Substitutions in a minibinder against the roco6 PH domain

The target is the PH domain of the probable serine/threonine-protein kinase roco6 from Dictyostelium discoideum.

Target sequence: SGTKSDFITKKGRGGSTFGRKSWRLRWFVLSRFDKTLKYYSKQTDKEPSCSLILEGAWLEEISPPGYKVSLHLIHPEKRTMEMEFKSESEKSSWLTAINRVIN

Starting minibinder sequence: MLRARYRFIDADGREQTQTAEQLNDDPIAATFAVLDAAGNVLIRIIGPRRTERELADFIAQRIRFTERGGRATEIEVEEFAA

In silico complex, binder last:
Amino acid sequence: SGTKSDFITKKGRGGSTFGRKSWRLRWFVLSRFDKTLKYYSKQTDKEPSCSLILEGAWLEEISPPGYKVSLHLIHPEKRTMEMEFKSESEKSSWLTAINRVIN
Amino acid sequence: MLRARYRFIDADGREQTQTAEQLNDDPIAATFAVLDAAGNVLIRIIGPRRTERELADFIAQRIRFTERGGRATEIEVEEFAA
């Protein structure tokens, strides 16, 4: 199929009185059909909490490598998403899939 | 593989020099190490394989984004064999 989906932990946009961000588990759906990355608060939700068209985006890994198993998705006109993965293998799989959609 | 050296004025008004050096030639996930003037790796960038012009344009865009409107100058891109 043209989609990839799974739960991924991402850094939240803030939600406390002091704007403190926290890490949240979200259902992510990547689609080659419309070149988007969406996430939902629950897998069963009908509407995404966020939908990002990937044109113009890129991925970054913060140095030093290995501190966290993470990827940062940067879209200069829209937003940044900070994602944390359970393993290097899971990160690699998502990295490849996302870059295929961006290209 | 490509290597770019460039200067820019950072968000604090200070002149900085960086090098973006390609680490692999993966058609889907080309990786560039961004090095400061001392040779420390600051970050790795993953994205599509780029031509010299595309890399220069990307560098300008990235600096503008990361340095609050900063402008990269003297972007010199060269091809090298790994």

All structures and effects described here come from computational prediction, and none has been measured.

The first trial changes Leu35 to Arg in the binder's third strand, where the leucine makes no lasting contact with the target. The substitution is predicted to be harmless but brings no gain, and the starting design remains the running best. Arginine also stays clear of the target, which probably explains why the added charge matters so little.

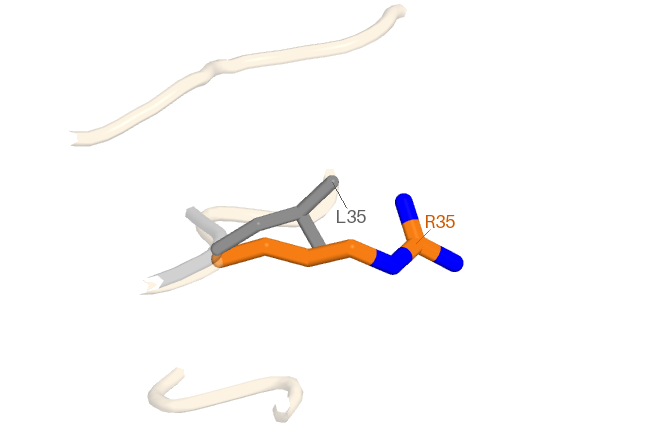
Binder Leu35 to Arg, with the old side chain gray, the new one orange and no target residue near enough to appear in blue. These views use one predicted model apiece and draw its polar contacts as dashes; only those that persist from model to model count as bonds in the text.

The second trial changes Ile43 to Leu and Arg44 to Lys in the binder's fourth strand. Ile43 rests against target Ile62, while Arg44 meets target Glu61 through packing, a salt bridge and a backbone hydrogen bond. Predicted affinity increases, and the variant becomes the running best. Leu43 reaches target Glu60 as well as Ile62, and Lys44 keeps only the backbone bond. The salt bridge thus seems dispensable, although neither substitution can be credited separately.

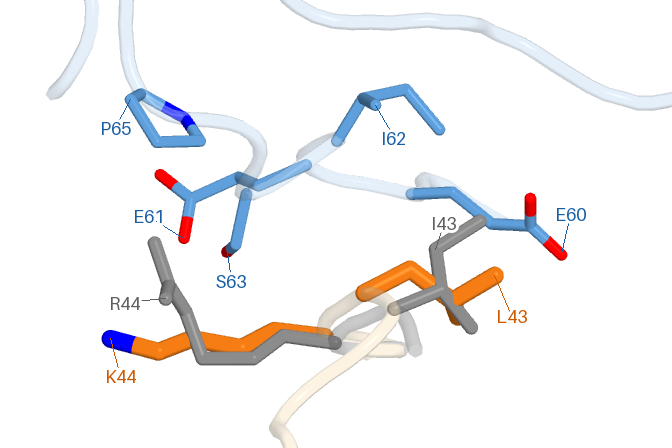
Binder Ile43 to Leu and Arg44 to Lys, beside target Glu60, Glu61 and Ile62.

The third trial changes Phe58 to Tyr in the binder's helix, where the phenyl ring lies against target Trp58. Predicted affinity decreases sharply, and the binder can no longer be placed with confidence. Tyrosine adds only a hydroxyl group, so the site may lack either room for it or a hydrogen-bonding partner.

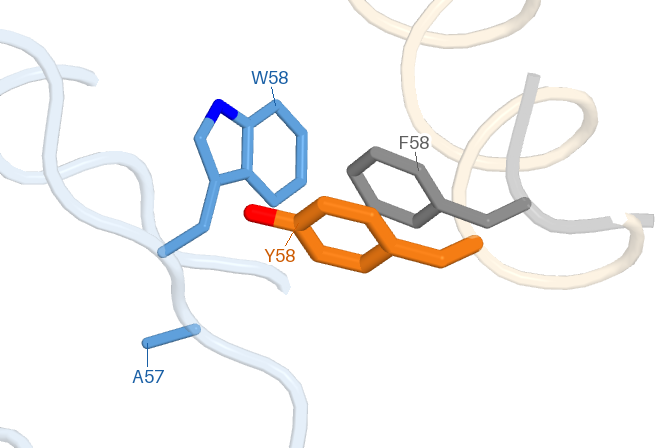
Binder Phe58 to Tyr, near target Ala57 and Trp58.

In the fourth trial, binder Leu43, which touches target Glu60 and Ile62, changes to Phe. The variant is expected to be a weaker binder. The ring touches Glu60 alone, and the salt bridge from binder Arg62 to that glutamate disappears. A bulkier side chain may disturb the fit between the neighboring strands.

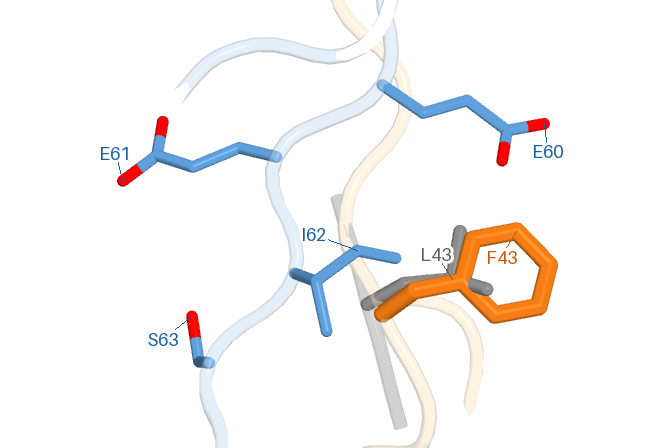
Binder Leu43 to Phe, beside target Glu60 and Ile62.

The fifth trial combines Lys44 to Asp, Phe58 to Tyr and Arg62 to Glu. Binder Lys44 pairs with the backbone of target Glu61, binder Phe58 and Arg62 both lean on target Trp58, and Arg62 also bridges to target Glu60. The combination is predicted to be very harmful, and no reliable complex emerges. The tyrosine could account for this alone, though acids introduced near target glutamates probably add repulsion.

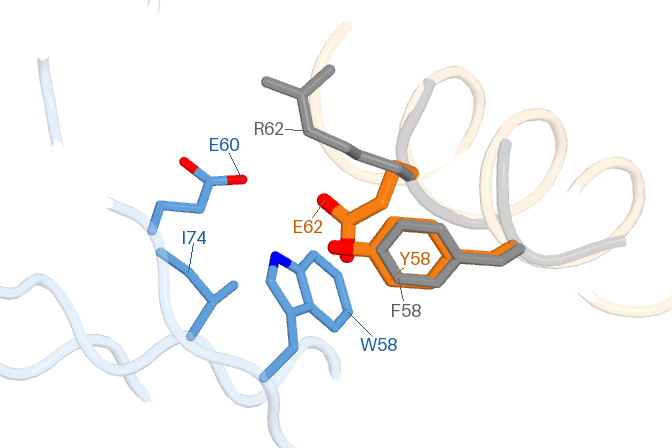
Binder Arg62 to Glu and Phe58 to Tyr, superimposed on the earlier design's pose near target Trp58, Glu60 and Ile74.

The sixth trial changes binder Leu43 to Met, replacing the side chain that spans target Glu60 and Ile62. Predicted affinity decreases. Methionine keeps the Ile62 contact but loses Glu60. Both residues are hydrophobic, so the difference may lie in shape, with the flexible, unbranched chain fitting less snugly.

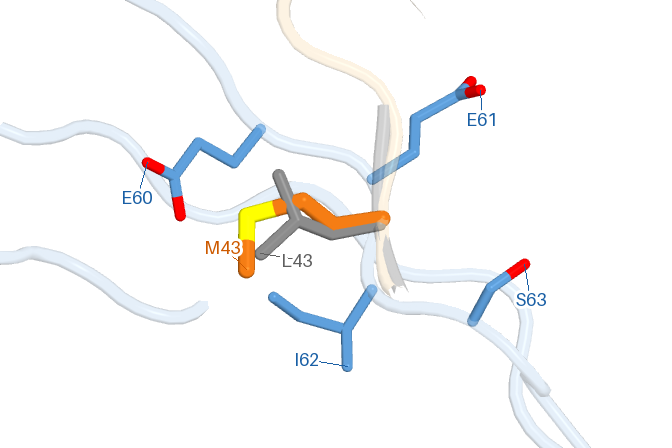
Binder Leu43 to Met, next to target Glu60 and Ile62.

The seventh trial makes the substitutions Ile46 to Val, Phe58 to Trp and Gln61 to Trp. Binder Ile46 bonds to the backbone of target Leu59 and packs against target Leu59, Glu60 and Leu95. Binder Phe58 contacts target Trp58, while binder Gln61 only grazes target Trp58 and Pro76. A much weaker binder is expected, and its position is uncertain. Valine may underfill its site or the tryptophans may crowd the helix face, but these effects cannot be separated.

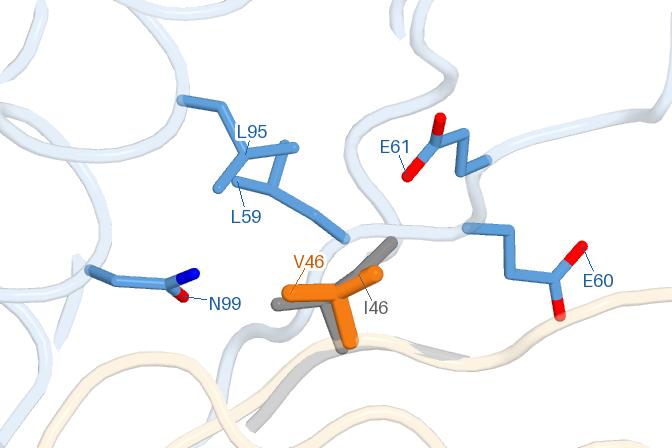
Binder Ile46 to Val, among target Leu59, Glu60, Leu95 and Asn99.

The eighth trial changes Phe65 to Ile in the binder's helix, where the ring sits against target Ile74 and Pro76. This is predicted to be helpful, and the variant becomes the running best. Isoleucine keeps Pro76 and exchanges Ile74 for target Trp58, while binder Ile45 gains contact with target Glu60. The smaller hydrophobic residue may let the helix and strand settle more closely on the target.

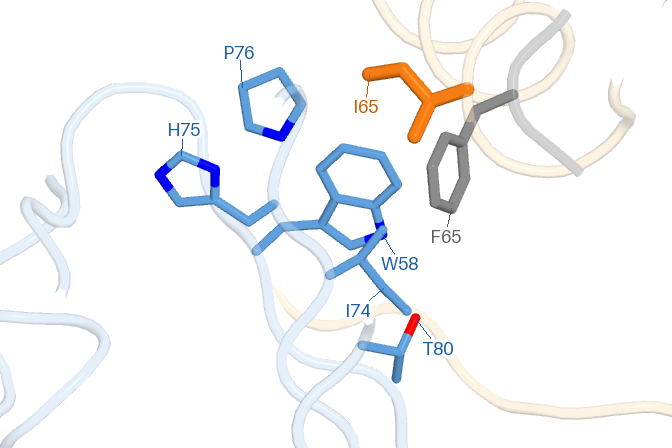
Binder Phe65 to Ile, near target Trp58, Ile74 and Pro76.

The ninth trial pairs Lys44 to Arg with Phe58 to Ser, altering the binder residues that meet the backbone of target Glu61 and the ring of target Trp58, respectively. Predicted affinity decreases greatly, with no dependable binding arrangement. Since the starting design accommodates Arg44, the likelier cause is serine, which is too small and polar to replace a phenyl ring.

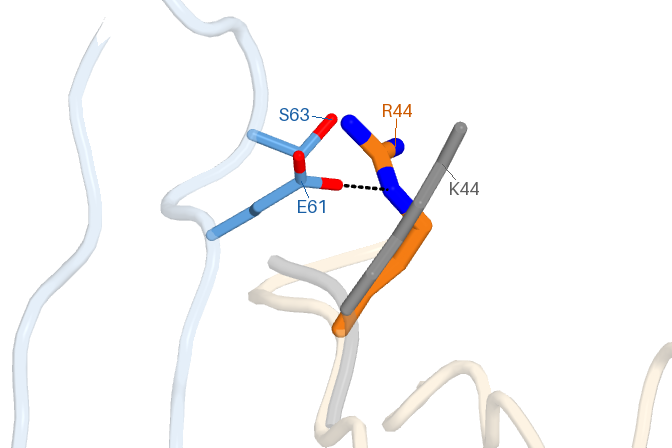
Binder Lys44 to Arg, beside target Glu61 and Ser63.

The tenth trial changes Ala29 to Ser, Phe32 to Tyr and Gln61 to Glu. Binder Ala29, in the third strand, brushes target Leu95 and Asn99, and the other two have no persistent target contact. The variant is expected to be a stronger binder and becomes the running best. Ser29 forms a hydrogen bond with target Asn99, Tyr32 stays away from the target, and binder Glu61 skims target Pro76.

Neighboring contacts also shift. Binder Ile28 moves its packing from target Asn99 to Asn103 and loses its backbone bond to the latter, binder Ile46 trades target Glu60 for Asn99, and binder Pro48 gains target Ile102. The serine's bond is a plausible source of the improvement, but no variant isolates it.

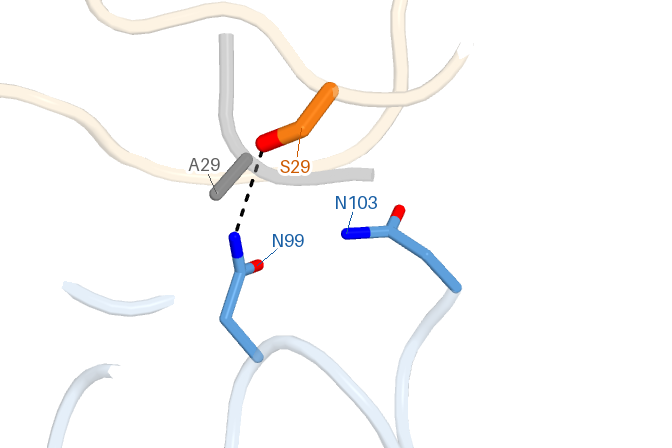
Binder Ala29 to Ser near target Asn99 and Asn103, with the old binder superimposed on the new pose.

The eleventh trial combines Ser29 to Gln, Leu42 to Ala and Arg62 to Pro. Binder Ser29 bonds to target Asn99, binder Leu42 lightly touches target Ile62 and Ser63, and binder Arg62 engages target Trp58 and Glu60. The set is predicted to be very harmful, leaving the complex poorly defined. Proline cannot form the salt bridge and tends to break helices, and glutamine may be too long for the serine's site.

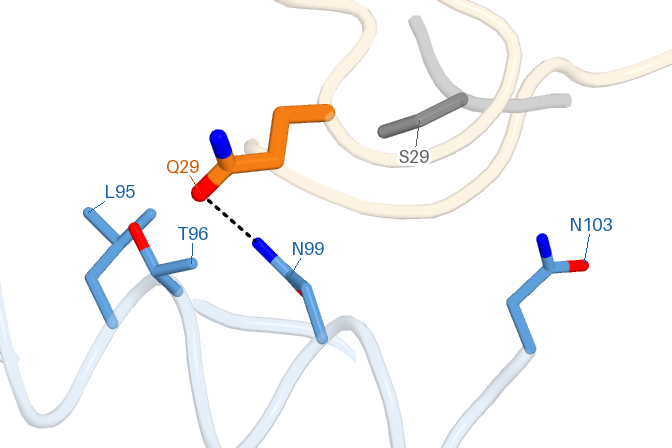
Binder Ser29 to Gln, facing target Leu95, Thr96, Asn99 and Asn103.

The twelfth trial changes Leu42 to Tyr, Phe58 to Tyr and Arg62 to Ala. Binder Leu42 lies loosely by target Ile62 and Ser63, the other two cover target Trp58, and Arg62 also pairs with target Glu60. Predicted affinity decreases steeply, and no trustworthy placement is found. With the unfavorable Tyr58 present and the arginine gone, little can be inferred about Tyr42.

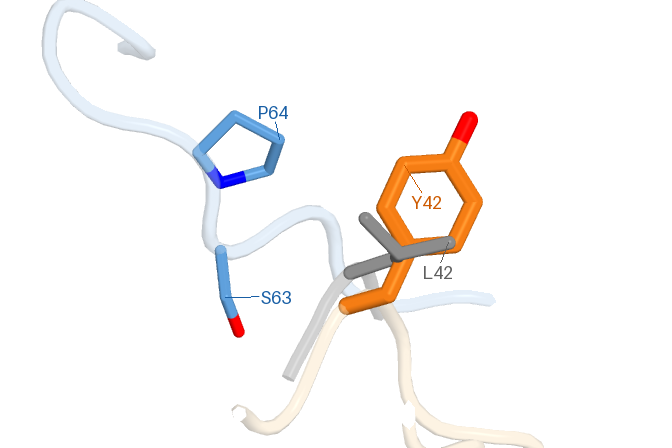
Binder Leu42 to Tyr, near target Ser63 and Pro64.

The thirteenth trial pairs Val41 to Ile with Leu43 to Tyr. Binder Val41, in a loop, just reaches target Ser63, and binder Leu43 now packs only against target Glu60. The variant is expected to be a far weaker binder. Ile41 makes no regular contact, Tyr43 touches target Glu60 and Ile62, and binder Ile45 gains target Trp58 while binder Pro48 loses target Ile102. These contacts do not explain so large a decline, although it agrees with the earlier result for a ring at position 43.

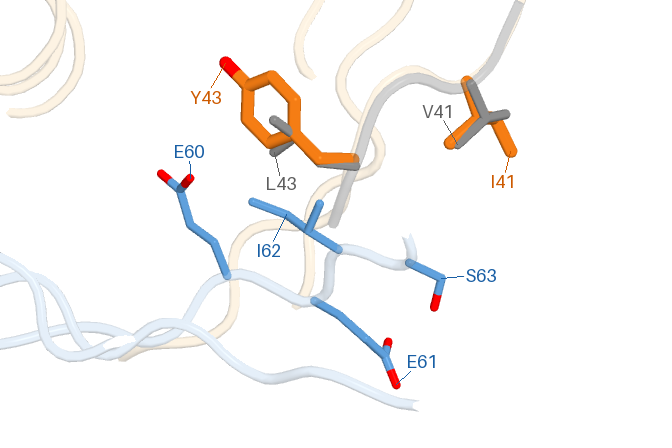
Binder Leu43 to Tyr and Val41 to Ile, beside target Glu60, Ile62 and Ser63.

The fourteenth trial changes Val41 to Thr and Leu42 to Asn. Both original binder residues lightly touch target Ser63, and Leu42 also grazes target Ile62. Predicted affinity decreases. Thr41 makes no lasting contact, while Asn42 gains a backbone hydrogen bond with Ser63. Farther away, binder Ile28 and Pro48 shift, with Pro48 leaving target Ile102 for Asn103, and binder Ile46 loses target Asn99. The new bond apparently does not offset this rearrangement.

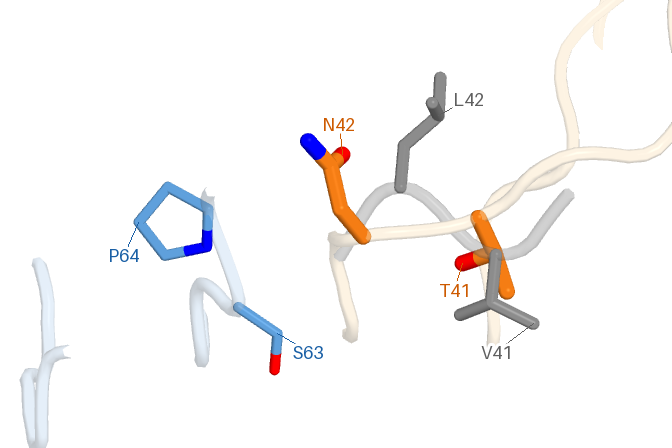
Binder Leu42 to Asn and Val41 to Thr, near target Ser63 and Pro64.

The fifteenth trial changes binder Ile45, which packs against target Glu60, to Val, and binder Glu61, which skims target Pro76, to Arg. The pair is predicted to be harmful. Val45 retains Glu60, and Arg61 bonds to the backbone of target Gly56, but binder Pro48 again slips from target Ile102 to Asn103, displacing a contact also lost by binder Ile28. Either substitution may be responsible for a less favorable seating of the binder.

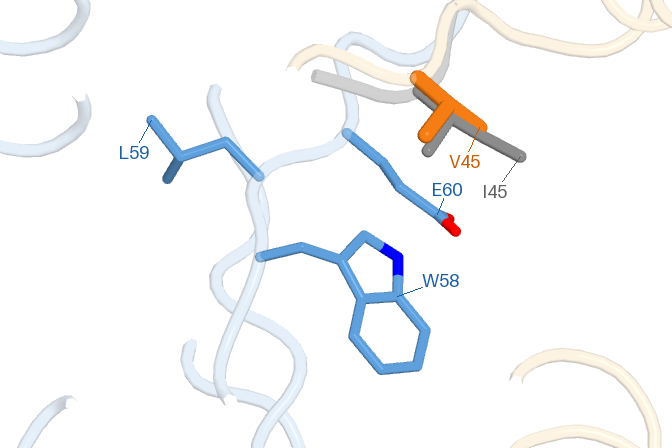
Binder Ile45 to Val, next to target Trp58, Leu59 and Glu60.

The sixteenth trial combines Phe58 to Gly, Arg62 to Glu and Ile65 to Thr. All three binder residues lie against target Trp58, with Arg62 also reaching target Glu60 and Ile65 touching target Pro76. Predicted affinity decreases markedly, and the binding mode is unresolved. The changes probably strip the tryptophan of its cover while setting a negative charge against Glu60.

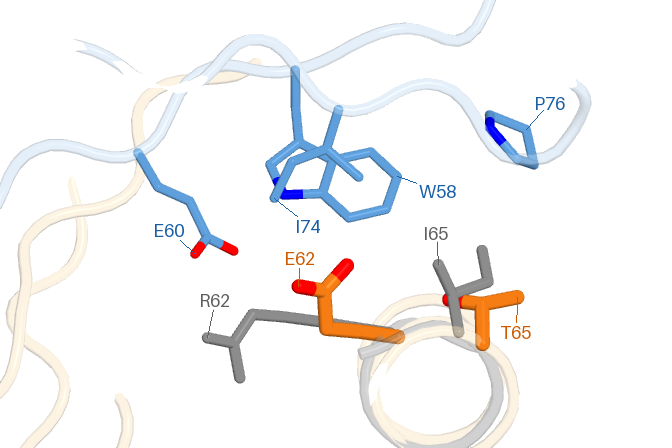
Binder Arg62 to Glu and Ile65 to Thr, overlaid on the earlier design's pose near target Trp58, Glu60 and Pro76.

The seventeenth trial changes Leu43 to Phe and Ile46 to Thr. Binder Leu43 touches target Glu60, while binder Ile46 bonds to the backbone of target Leu59 and packs against target Leu59, Glu61, Leu95 and Asn99. A weaker binder is expected. Phe43 retains Glu60 and Thr46 keeps the backbone bond, but the threonine packs only against Asn99, and binder Pro48 loses target Ile102. Losing the leucine contacts probably costs hydrophobic burial, though Phe43 is already unfavorable alone.

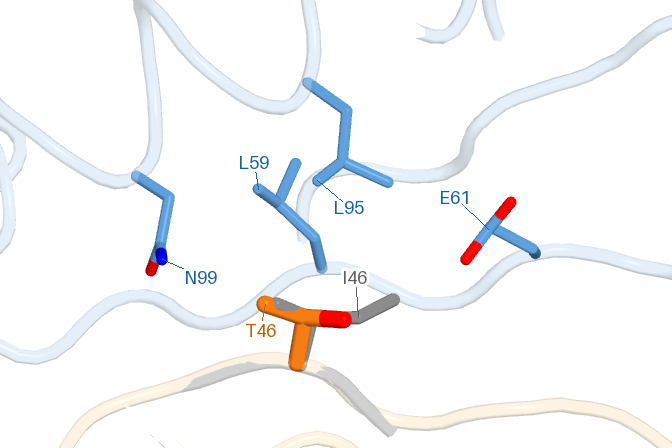
Binder Ile46 to Thr, among target Leu59, Glu61, Leu95 and Asn99.

The eighteenth trial makes the substitutions Val41 to Asn, Ile46 to Trp and Arg62 to Tyr. Binder Val41 grazes target Ser63, binder Ile46 sits among target Leu59, Glu61, Leu95 and Asn99, and binder Arg62 meets target Trp58 and Glu60. The combination is predicted to be very harmful. Asn41 bonds to Ser63, Trp46 keeps the backbone bond and both leucines, and Tyr62 still touches Trp58. However, the salt bridge is gone, binder Ile45 loses target Glu60 and binder Pro48 loses target Ile102. The missing charge and the tryptophan's bulk may both contribute.

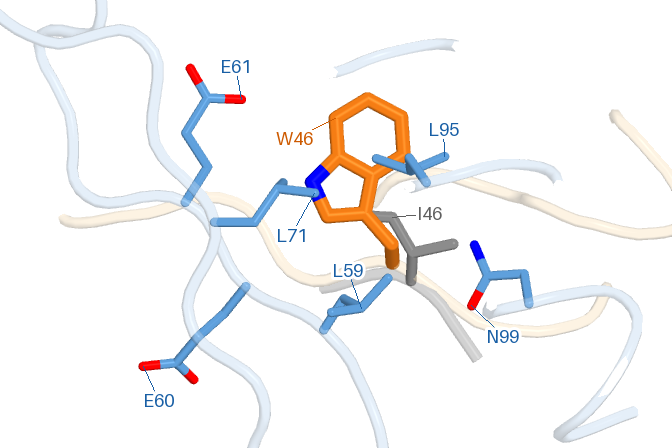
Binder Ile46 to Trp, surrounded by target Leu59, Glu60, Leu71 and Leu95.

The best design overall comes from the tenth trial and carries Ala29 to Ser, Phe32 to Tyr, Ile43 to Leu, Arg44 to Lys, Gln61 to Glu and Phe65 to Ile. Its interface is modelled with confidence, and it is expected to be a much stronger binder than the starting design.

Final minibinder sequence: MLRARYRFIDADGREQTQTAEQLNDDPISATYAVLDAAGNVLLKIIGPRRTERELADFIAERIRITERGGRATEIEVEEFAA

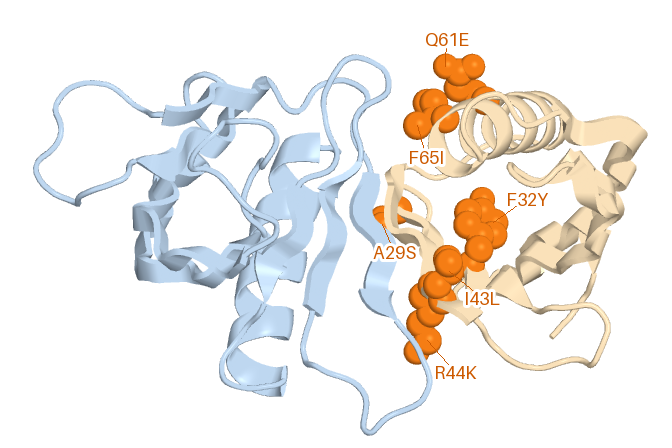
The whole final complex, with the target pale blue, the binder pale orange and side chains that differ from the start as orange spheres.

For this target, the predictions favor a binder strand whose positions 44 and 46 pair with the backbone of target Glu61 and Leu59. Along that strand, they favor leucine over methionine or a ring at position 43, and a medium-sized hydrophobic residue such as isoleucine at 46, facing target Leu59 and Leu95. A salt bridge from position 44 appears unnecessary. Against the target's helix, the best design places Ser29 by Asn99 and Pro48 on Ile102, though neither is tested alone.

On the binder's helix, the predictions favor covering target Trp58 with phenylalanine at 58, isoleucine at 65 and arginine at 62, the last also pairing with target Glu60. Position 58 looks the least forgiving, since even an added hydroxyl is strongly disfavored. More tentatively, because the evidence comes from combined substitutions, the predictions argue against acids facing the target's glutamates, against replacing Arg62 or Ile46, and against gaining peripheral hydrogen bonds at the expense of existing packing.